The starting design is a 63-residue minibinder, two helices joined by a short loop, posed against the ribonuclease VapC, the toxin half of a bacterial toxin-antitoxin pair. All structures, contacts and binding effects described here are computed estimates, and only experiments could confirm them.

Target sequence, VapC: MIFDTSFVIDVMAGETKAVEKLKEVIKNGEPEIVTAPTIFELFSGLAQSSKPELERKKILSALSRMTVWHLEAEAAERGGEVDGLLIKSGNQIDPIDSMIAGIAFSKGEKILTRDKHFSKVAGLKTESW
Starting binder sequence: SRSREEIEEDLIVYRSEYRGLAKMLELEREEPDPDPEFIAETEAEAAEIARKIRAAREELAAQ

In silico complex, binder last:
Amino acid sequence: MIFDTSFVIDVMAGETKAVEKLKEVIKNGEPEIVTAPTIFELFSGLAQSSKPELERKKILSALSRMTVWHLEAEAAERGGEVDGLLIKSGNQIDPIDSMIAGIAFSKGEKILTRDKHFSKVAGLKTESW
Amino acid sequence: SRSREEIEEDLIVYRSEYRGLAKMLELEREEPDPDPEFIAETEAEAAEIARKIRAAREELAAQ
Repeated sequence: MIFDTSFVIDVMAGETKAVEKLKEVIKNGEPEIVTAPTIFELFSGLAQSSKPELERKKILSALSRMTVWHLEAEAAERGGEVDGLLIKSGNQIDPIDSMIAGIAFSKGEKILTRDKHFSKVAGLKTESW
Repeated sequence: SRSREEIEEDLIVYRSEYRGLAKMLELEREEPDPDPEFIAETEAEAAEIARKIRAAREELAAQ
């Protein structure tokens, strides 16, 4: 299960539905995955915060239990195709989301997200919490 | 050795981690068929965080 940025934030905040979903993922024996593009987003937000050193400690604590998947060449190729086809069809999404979709396709994994923009990506498996 | 500010920041993070584990335990114990192995593992994690909280408090008091 690939965790998107908003899920990681909701878990860190102790949001009940996010904690319940995380418990389900753990009990089902599913991998807890974060992507490098999501880490990029978390740290961009951290740099804008009033207490970036504290936010850094919180993020690193949350990530310490997760498997990090990178934007490897195959994932980048697939994500670029997704991004380009969506732009061509007038359905552009954030390039970060296209990269995450590419990683999901290259690994055959689903994305845990509340972002409806992922519904524009044909064949992408998603769940919500 | 950690500064006072570093210890205080670490305590904020440890307490947040502890509360997350406590919430997860609460939710599992309310299940119709709670998993005793999951509870035991989560309790062990919470106990480790509680130990870090205690050590940090003692370090802070020594400054």

The binder lies mostly along its first helix, over a target surface rich in lysine with nonpolar patches between the charges. Near the start of that helix, binder Glu9 and Asp10 form salt bridges with target Lys57, and the backbone of binder Glu6 hydrogen-bonds to the same lysine. Binder Ile12 packs against target Leu54, binder Val13 against target Lys57 and Lys58, and binder Glu17 hydrogen-bonds to target Ser61. Further along, binder Lys23, Met24 and Leu27 cover a patch around target Val19, Leu22, Lys23 and Ile26. Binder Glu28 and the loop residue Glu31 pair with target lysines, Glu28 with Lys23 and Lys27, Glu31 with Lys23. From the second helix, binder Phe38 packs on target Lys23, Ile26 and Lys27, while binder Glu45 reaches target Arg65.

The mutation Val13 to Asp gives a variant that ranks far lower than the starting design, which remains the parent. In the parent, Val13 sits on the first helix and packs against target Lys57 and Lys58. With Asp there, the model no longer settles on a reliable placement for the binder, so no new contacts can be read. An acid beside two lysines might look attractive on charge alone. A likely reason it fails is that a small charged group cannot replace valine's nonpolar packing against the lysine side chains.

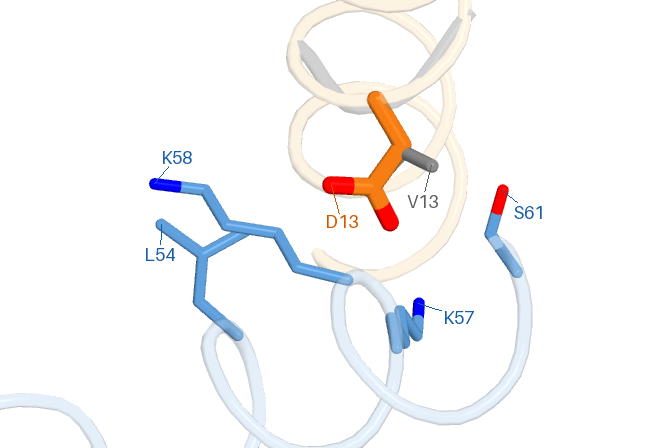
Close-up of Val13 to Asp, with the variant laid onto the earlier design's pose and target Leu54, Lys57, Lys58 and Ser61 drawn; the old side chain is gray, the new one orange and the target's residues blue. Throughout, dashed lines are the polar contacts of just the one model drawn; the discussion ignores those that don't recur across predictions.

Next comes Ile12 to Leu, again on the first helix, and the modelled interaction gets weaker, by a plain margin. The parent stays as it was. Ile12 packs on target Leu54, whereas the leucine makes only slight contact with it, and neighboring binder Glu9 loses its own packing on Leu54 as well. The two side chains are equally greasy and equal in size, so the difference probably lies in shape: the branch point moves, and the fit to Leu54 appears to suffer.

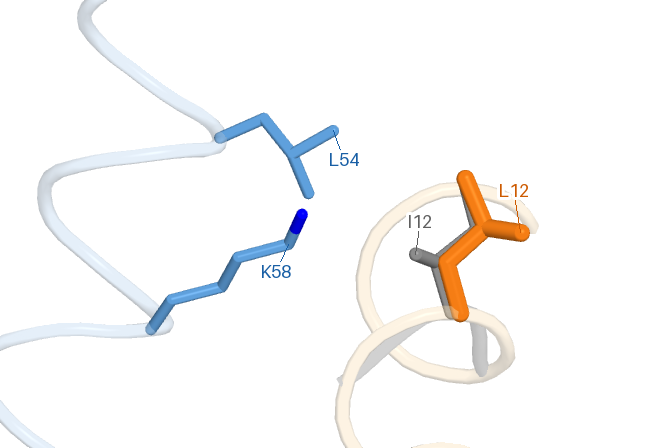
Close-up of Ile12 to Leu, with target Leu54 and Lys58 drawn.

Leu27 to Lys, toward the far end of the first helix, is predicted to impair binding severely, and the parent is kept. Leu27 packs on target Val19, Glu20 and Lys23. Once it is lysine, the model offers no dependable pose. The new positive charge could in principle pair with target Glu20, but it also arrives next to target Lys23 and takes a nonpolar side chain away from Val19, which plausibly costs more than it gives.

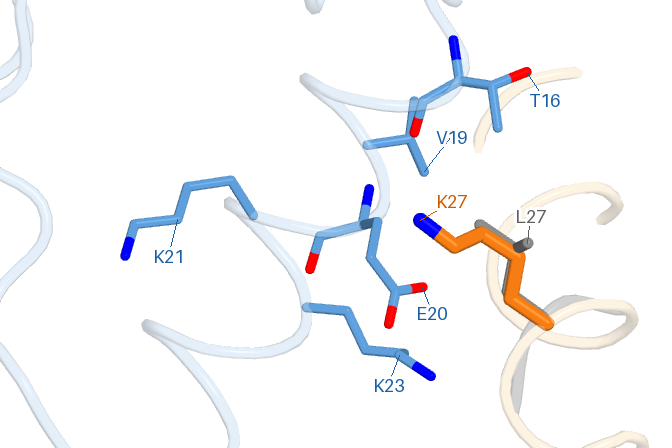
Close-up of Leu27 to Lys, with the variant laid onto the earlier design's pose and target Thr16, Val19, Glu20, Lys21 and Lys23 drawn.

The mutation Glu9 to Tyr yields a variant that ranks higher than the parent and replaces it. Glu9 makes a salt bridge with target Lys57 and packs on Lys57 and Leu54. Tyr9 gives up the salt bridge but keeps both packing contacts and adds one with target Glu53. The larger aromatic side chain probably covers more of this mixed surface than the acid does, and Asp10 is still next door to pair with Lys57. Everything that follows is built on the design with Tyr9.

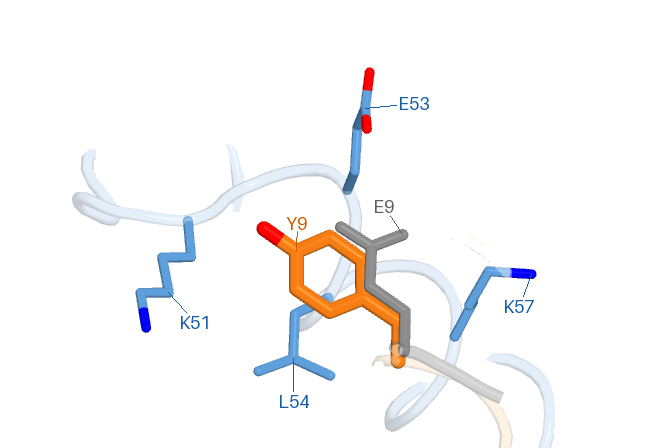
Close-up of Glu9 to Tyr, with target Lys51, Glu53, Leu54 and Lys57 drawn.

In the new parent, Leu27 to His is expected to weaken binding greatly, so the parent does not change. Leu27 still packs on target Val19, Glu20 and Lys23, and its backbone now also hydrogen-bonds to Lys23. With histidine, a confident placement is lost. Histidine is similar in bulk to leucine but polar, which suggests that size alone does not satisfy this spot.

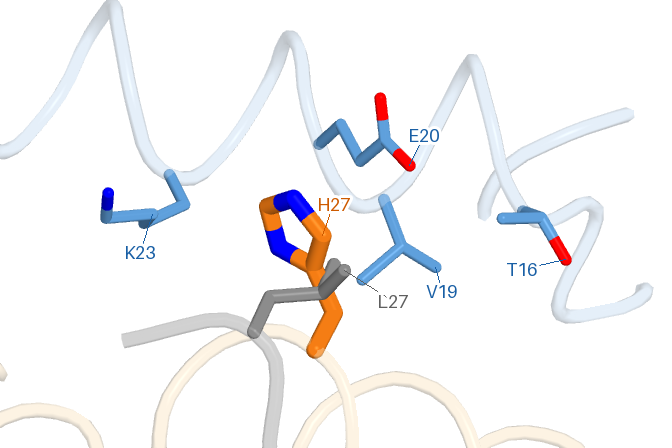
Close-up of Leu27 to His, with target Thr16, Val19, Glu20 and Lys23 drawn.

Glu6 to Gln, close to the start of the first helix, produces a variant that ranks far below the parent, and it is not carried forward. This is a surprising result, because Glu6 makes only marginal contact with target Lys57 in the parent. Gln6 has no lasting contact with the target, and the whole binder moves to a different pose. Losing a negative charge near a lysine may contribute, but the contacts alone do not account for so large a drop.

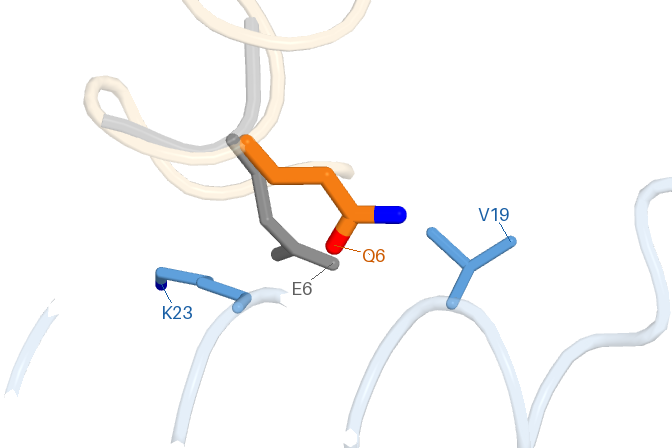
Close-up of Glu6 to Gln, with the old binder laid onto the new pose and target Val19 and Lys23 drawn.

Gly20 to Ile, midway along the first helix, is predicted to improve binding, and the variant becomes the parent. Glycine has no side chain to offer and only grazes target Val19. Ile20 instead packs on target Val11. The simplest inference is that a nonpolar side chain fills space the glycine leaves unused, beside a target residue that is itself nonpolar. The parent now carries both Tyr9 and Ile20.

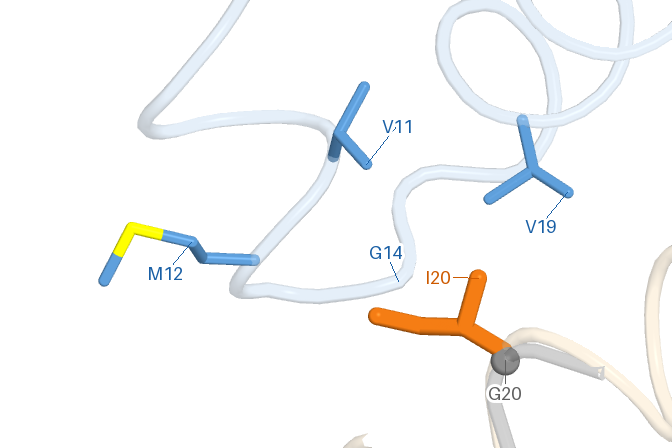
Close-up of Gly20 to Ile, with target Val11, Met12, Gly14 and Val19 drawn.

With Glu5 to Gln, the variant and the parent rank about level, and the parent is retained. Glu5 lies near the beginning of the first helix, with its negative charge close to that of target Glu53. Glutamine removes that charge and touches Glu53 only lightly. Relieving a repulsion ought to help, yet no clear gain appears, so the clash of charges is probably a minor one here.

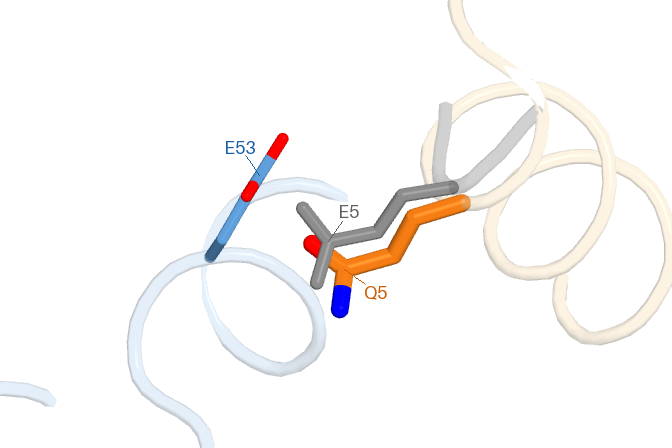
Close-up of Glu5 to Gln, with target Glu53 drawn.

Leu27 to Asp leaves the modelled interaction much weaker, and the parent stands. The contacts at stake are the familiar ones, with target Val19, Glu20 and Lys23, and again the model cannot place the binder with confidence. Aspartate could attract Lys23, but it sits near the like-charged Glu20 and is too small and polar to stand in for leucine against Val19. Positive, negative and merely polar replacements have now all failed at this position, which points to a need for a nonpolar side chain.

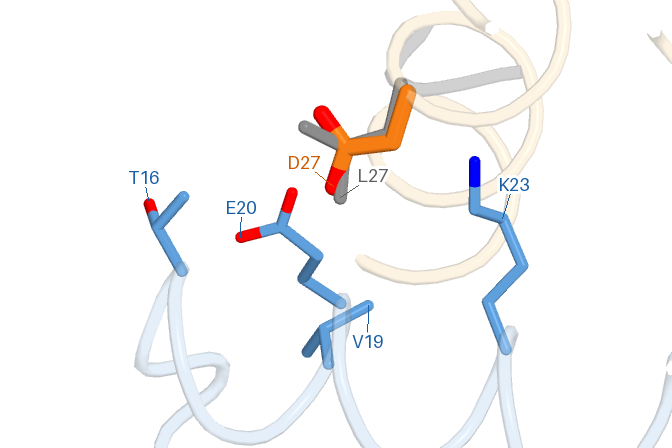
Close-up of Leu27 to Asp, with the variant laid onto the earlier design's pose and target Thr16, Val19, Glu20 and Lys23 drawn.

In the loop between the helices, Glu31 to Leu gives a variant that ranks far lower, so the parent carries on. Glu31 forms a salt bridge with target Lys23. Leucine cannot do so, and the predicted pose is no longer trustworthy. The likely cost is the lost charge pairing: here a greasy side chain is no substitute for an acid facing a lysine.

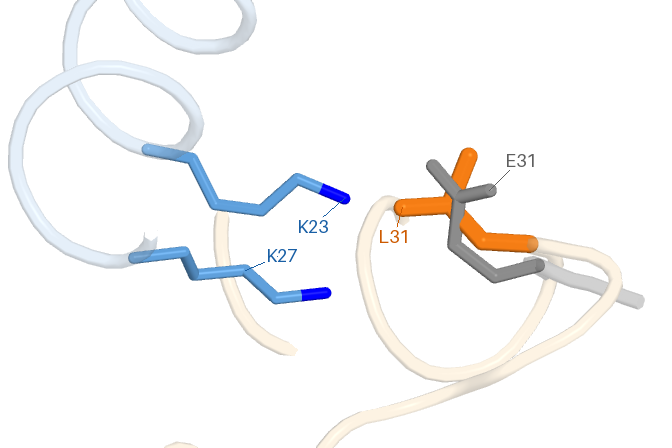
Close-up of Glu31 to Leu, with the variant laid onto the earlier design's pose and target Lys23 and Lys27 drawn.

Glu17 to Asp, on the first helix, makes no meaningful difference to the predicted ranking, and the parent is kept. Glu17 hydrogen-bonds to target Ser61, and Asp17 does the same. The two acids differ by a single carbon in length, and the model appears to tolerate either one opposite this small polar residue.

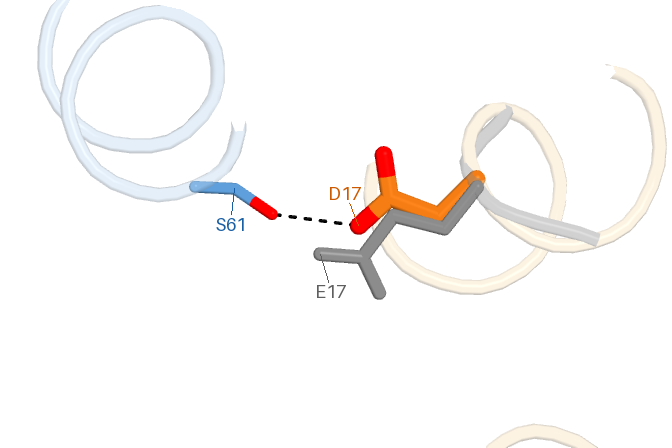
Close-up of Glu17 to Asp, with target Ser61 drawn.

Ile20 to Ala returns to a position already altered, and this variant ranks lower than the parent, clearly though not drastically. Ile20 therefore stays. The isoleucine packs on target Val11, while the alanine merely brushes target Val19, and binder Leu27 loses its packing on Val19 too. Alanine is nonpolar but small, so bulk seems to matter here as well as greasiness, in line with the earlier gain over glycine.

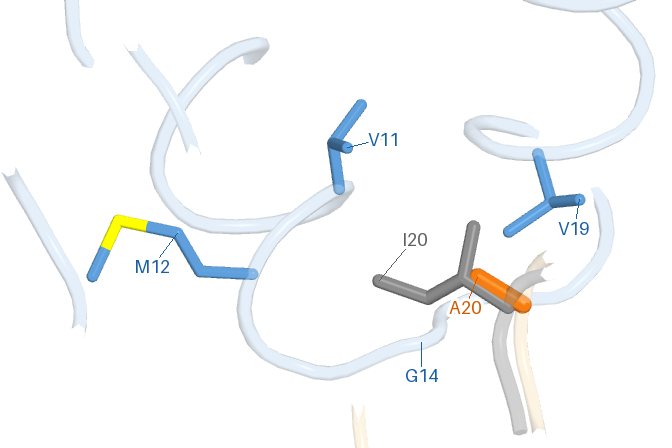
Close-up of Ile20 to Ala, with target Val11, Met12, Gly14 and Val19 drawn.

Phe38 to Gln, on the second helix, is predicted to impair binding badly, and the parent remains in place. Phe38 packs on target Lys23, Ile26 and Lys27. With glutamine, no reliable pose emerges. A polar side chain without an aromatic ring probably cannot match the phenylalanine's cover over Ile26 and the nonpolar stretches of the two lysines.

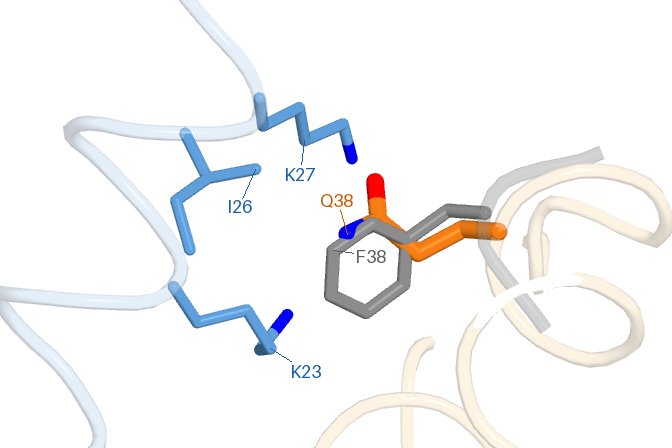
Close-up of Phe38 to Gln, with target Lys23, Ile26 and Lys27 drawn.

Asp10 to Tyr, on the first helix, gives a variant that falls far below the parent, which is unchanged. Asp10 holds a salt bridge with target Lys57, and Tyr10 finds no stable partner on the target. Nearby contacts rearrange: binder Ile12 now packs on Lys57, and binder Val13 packs on target Ser61 and hydrogen-bonds to it through its backbone, but Tyr9 loses its packing on target Glu53 and Leu54. The lost charge pairing is the likeliest cost, and the new contacts do not make up for it.

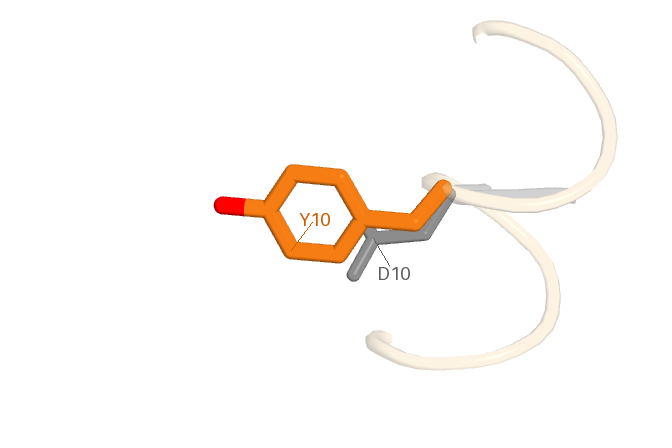
Close-up of Asp10 to Tyr, with the old binder laid onto the new pose; no target residue is close enough to be drawn.

Asp10 to Leu also makes the modelled interaction far weaker, and the parent holds. The salt bridge with target Lys57 disappears, and Leu10 makes no consistent contact of its own. Tyr9 again loses its packing on target Leu54, while binder Lys23 picks up packing on target Thr16. As with tyrosine, a side chain without a negative charge leaves Lys57 without its partner.

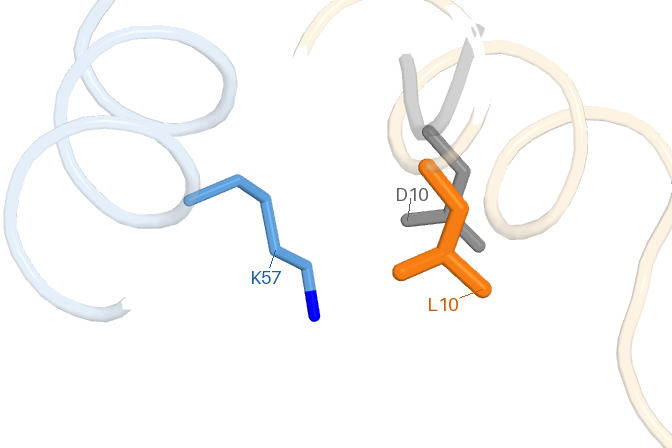
Close-up of Asp10 to Leu, with target Lys57 drawn.

Asp10 to Asn ranks lower than the parent too, though by less than the tyrosine and leucine variants, and the parent is not replaced. Asparagine is nearly the same size as aspartate but neutral. It still hydrogen-bonds to target Lys57 and packs on it, so contact is kept while the salt bridge is lost. That suggests the charge itself has value here, beyond simply reaching the lysine.

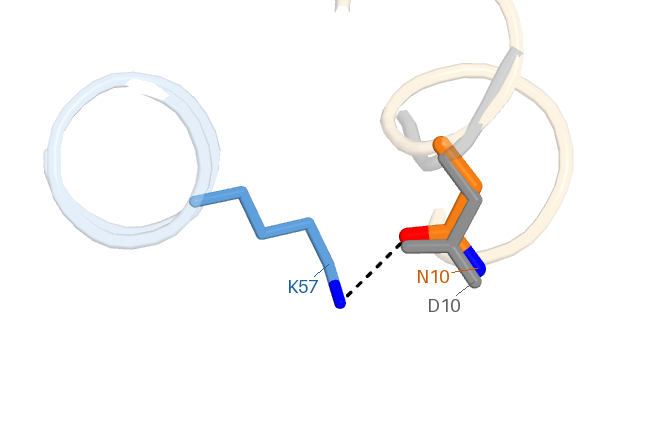
Close-up of Asp10 to Asn, with target Lys57 drawn.

The best design overall is therefore the parent carrying Glu9 to Tyr and Gly20 to Ile. It ranks far above the starting design, and its predicted interface is confident.

Final binder sequence: SRSREEIEYDLIVYRSEYRILAKMLELEREEPDPDPEFIAETEAEAAEIARKIRAAREELAAQ

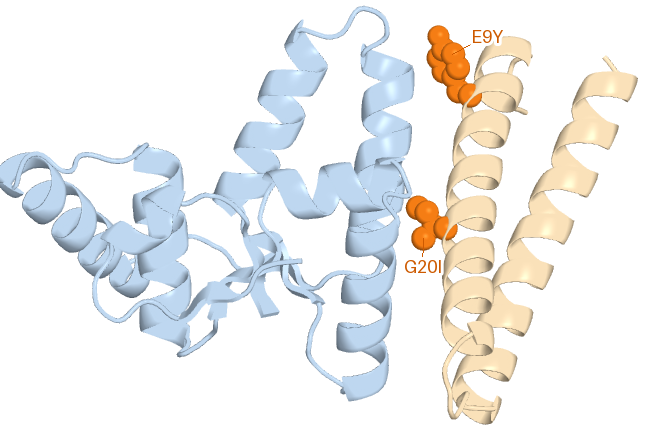
The whole final complex, with the target in pale blue, the binder in pale orange, and the side chains that differ from the start shown as orange spheres.

Taken together, the predictions favor a binder that lays a nonpolar strip along this lysine-rich surface and places acids at selected points beside it. Leu27 and Phe38 carry much of the strip, over the region around target Val19, Lys23, Ile26 and Lys27, and every polar replacement tried at either position is predicted to be very costly. Val13 likewise does not tolerate aspartate, even with two lysines nearby. Position 12 favors isoleucine over leucine against target Leu54, so shape counts there. Position 20 favors a bulky nonpolar side chain near target Val11, with isoleucine ahead of both glycine and alanine.

Charge matters by position. Asp10 opposite target Lys57 is best left as an acid, since a neutral look-alike loses some predicted strength and larger uncharged side chains lose much more. Glu31, facing target Lys23, should not become leucine. Glu6 is also best left alone, though the reason is unclear. Other acids are less critical: position 17 accepts either glutamate or aspartate near target Ser61, position 5 can lose its charge without clear gain or loss, and position 9 does better with a tyrosine spread over target Glu53, Leu54 and Lys57 than with a second acid for the same lysine. Met24 and Glu28 also make extensive modelled contacts, but no mutation tests them, so their importance remains an assumption.

What to avoid, on these predictions, is a polar or charged group in the nonpolar strip, a greasy side chain in place of an acid that pairs with a lysine, and a small residue where the surface leaves room for a larger one.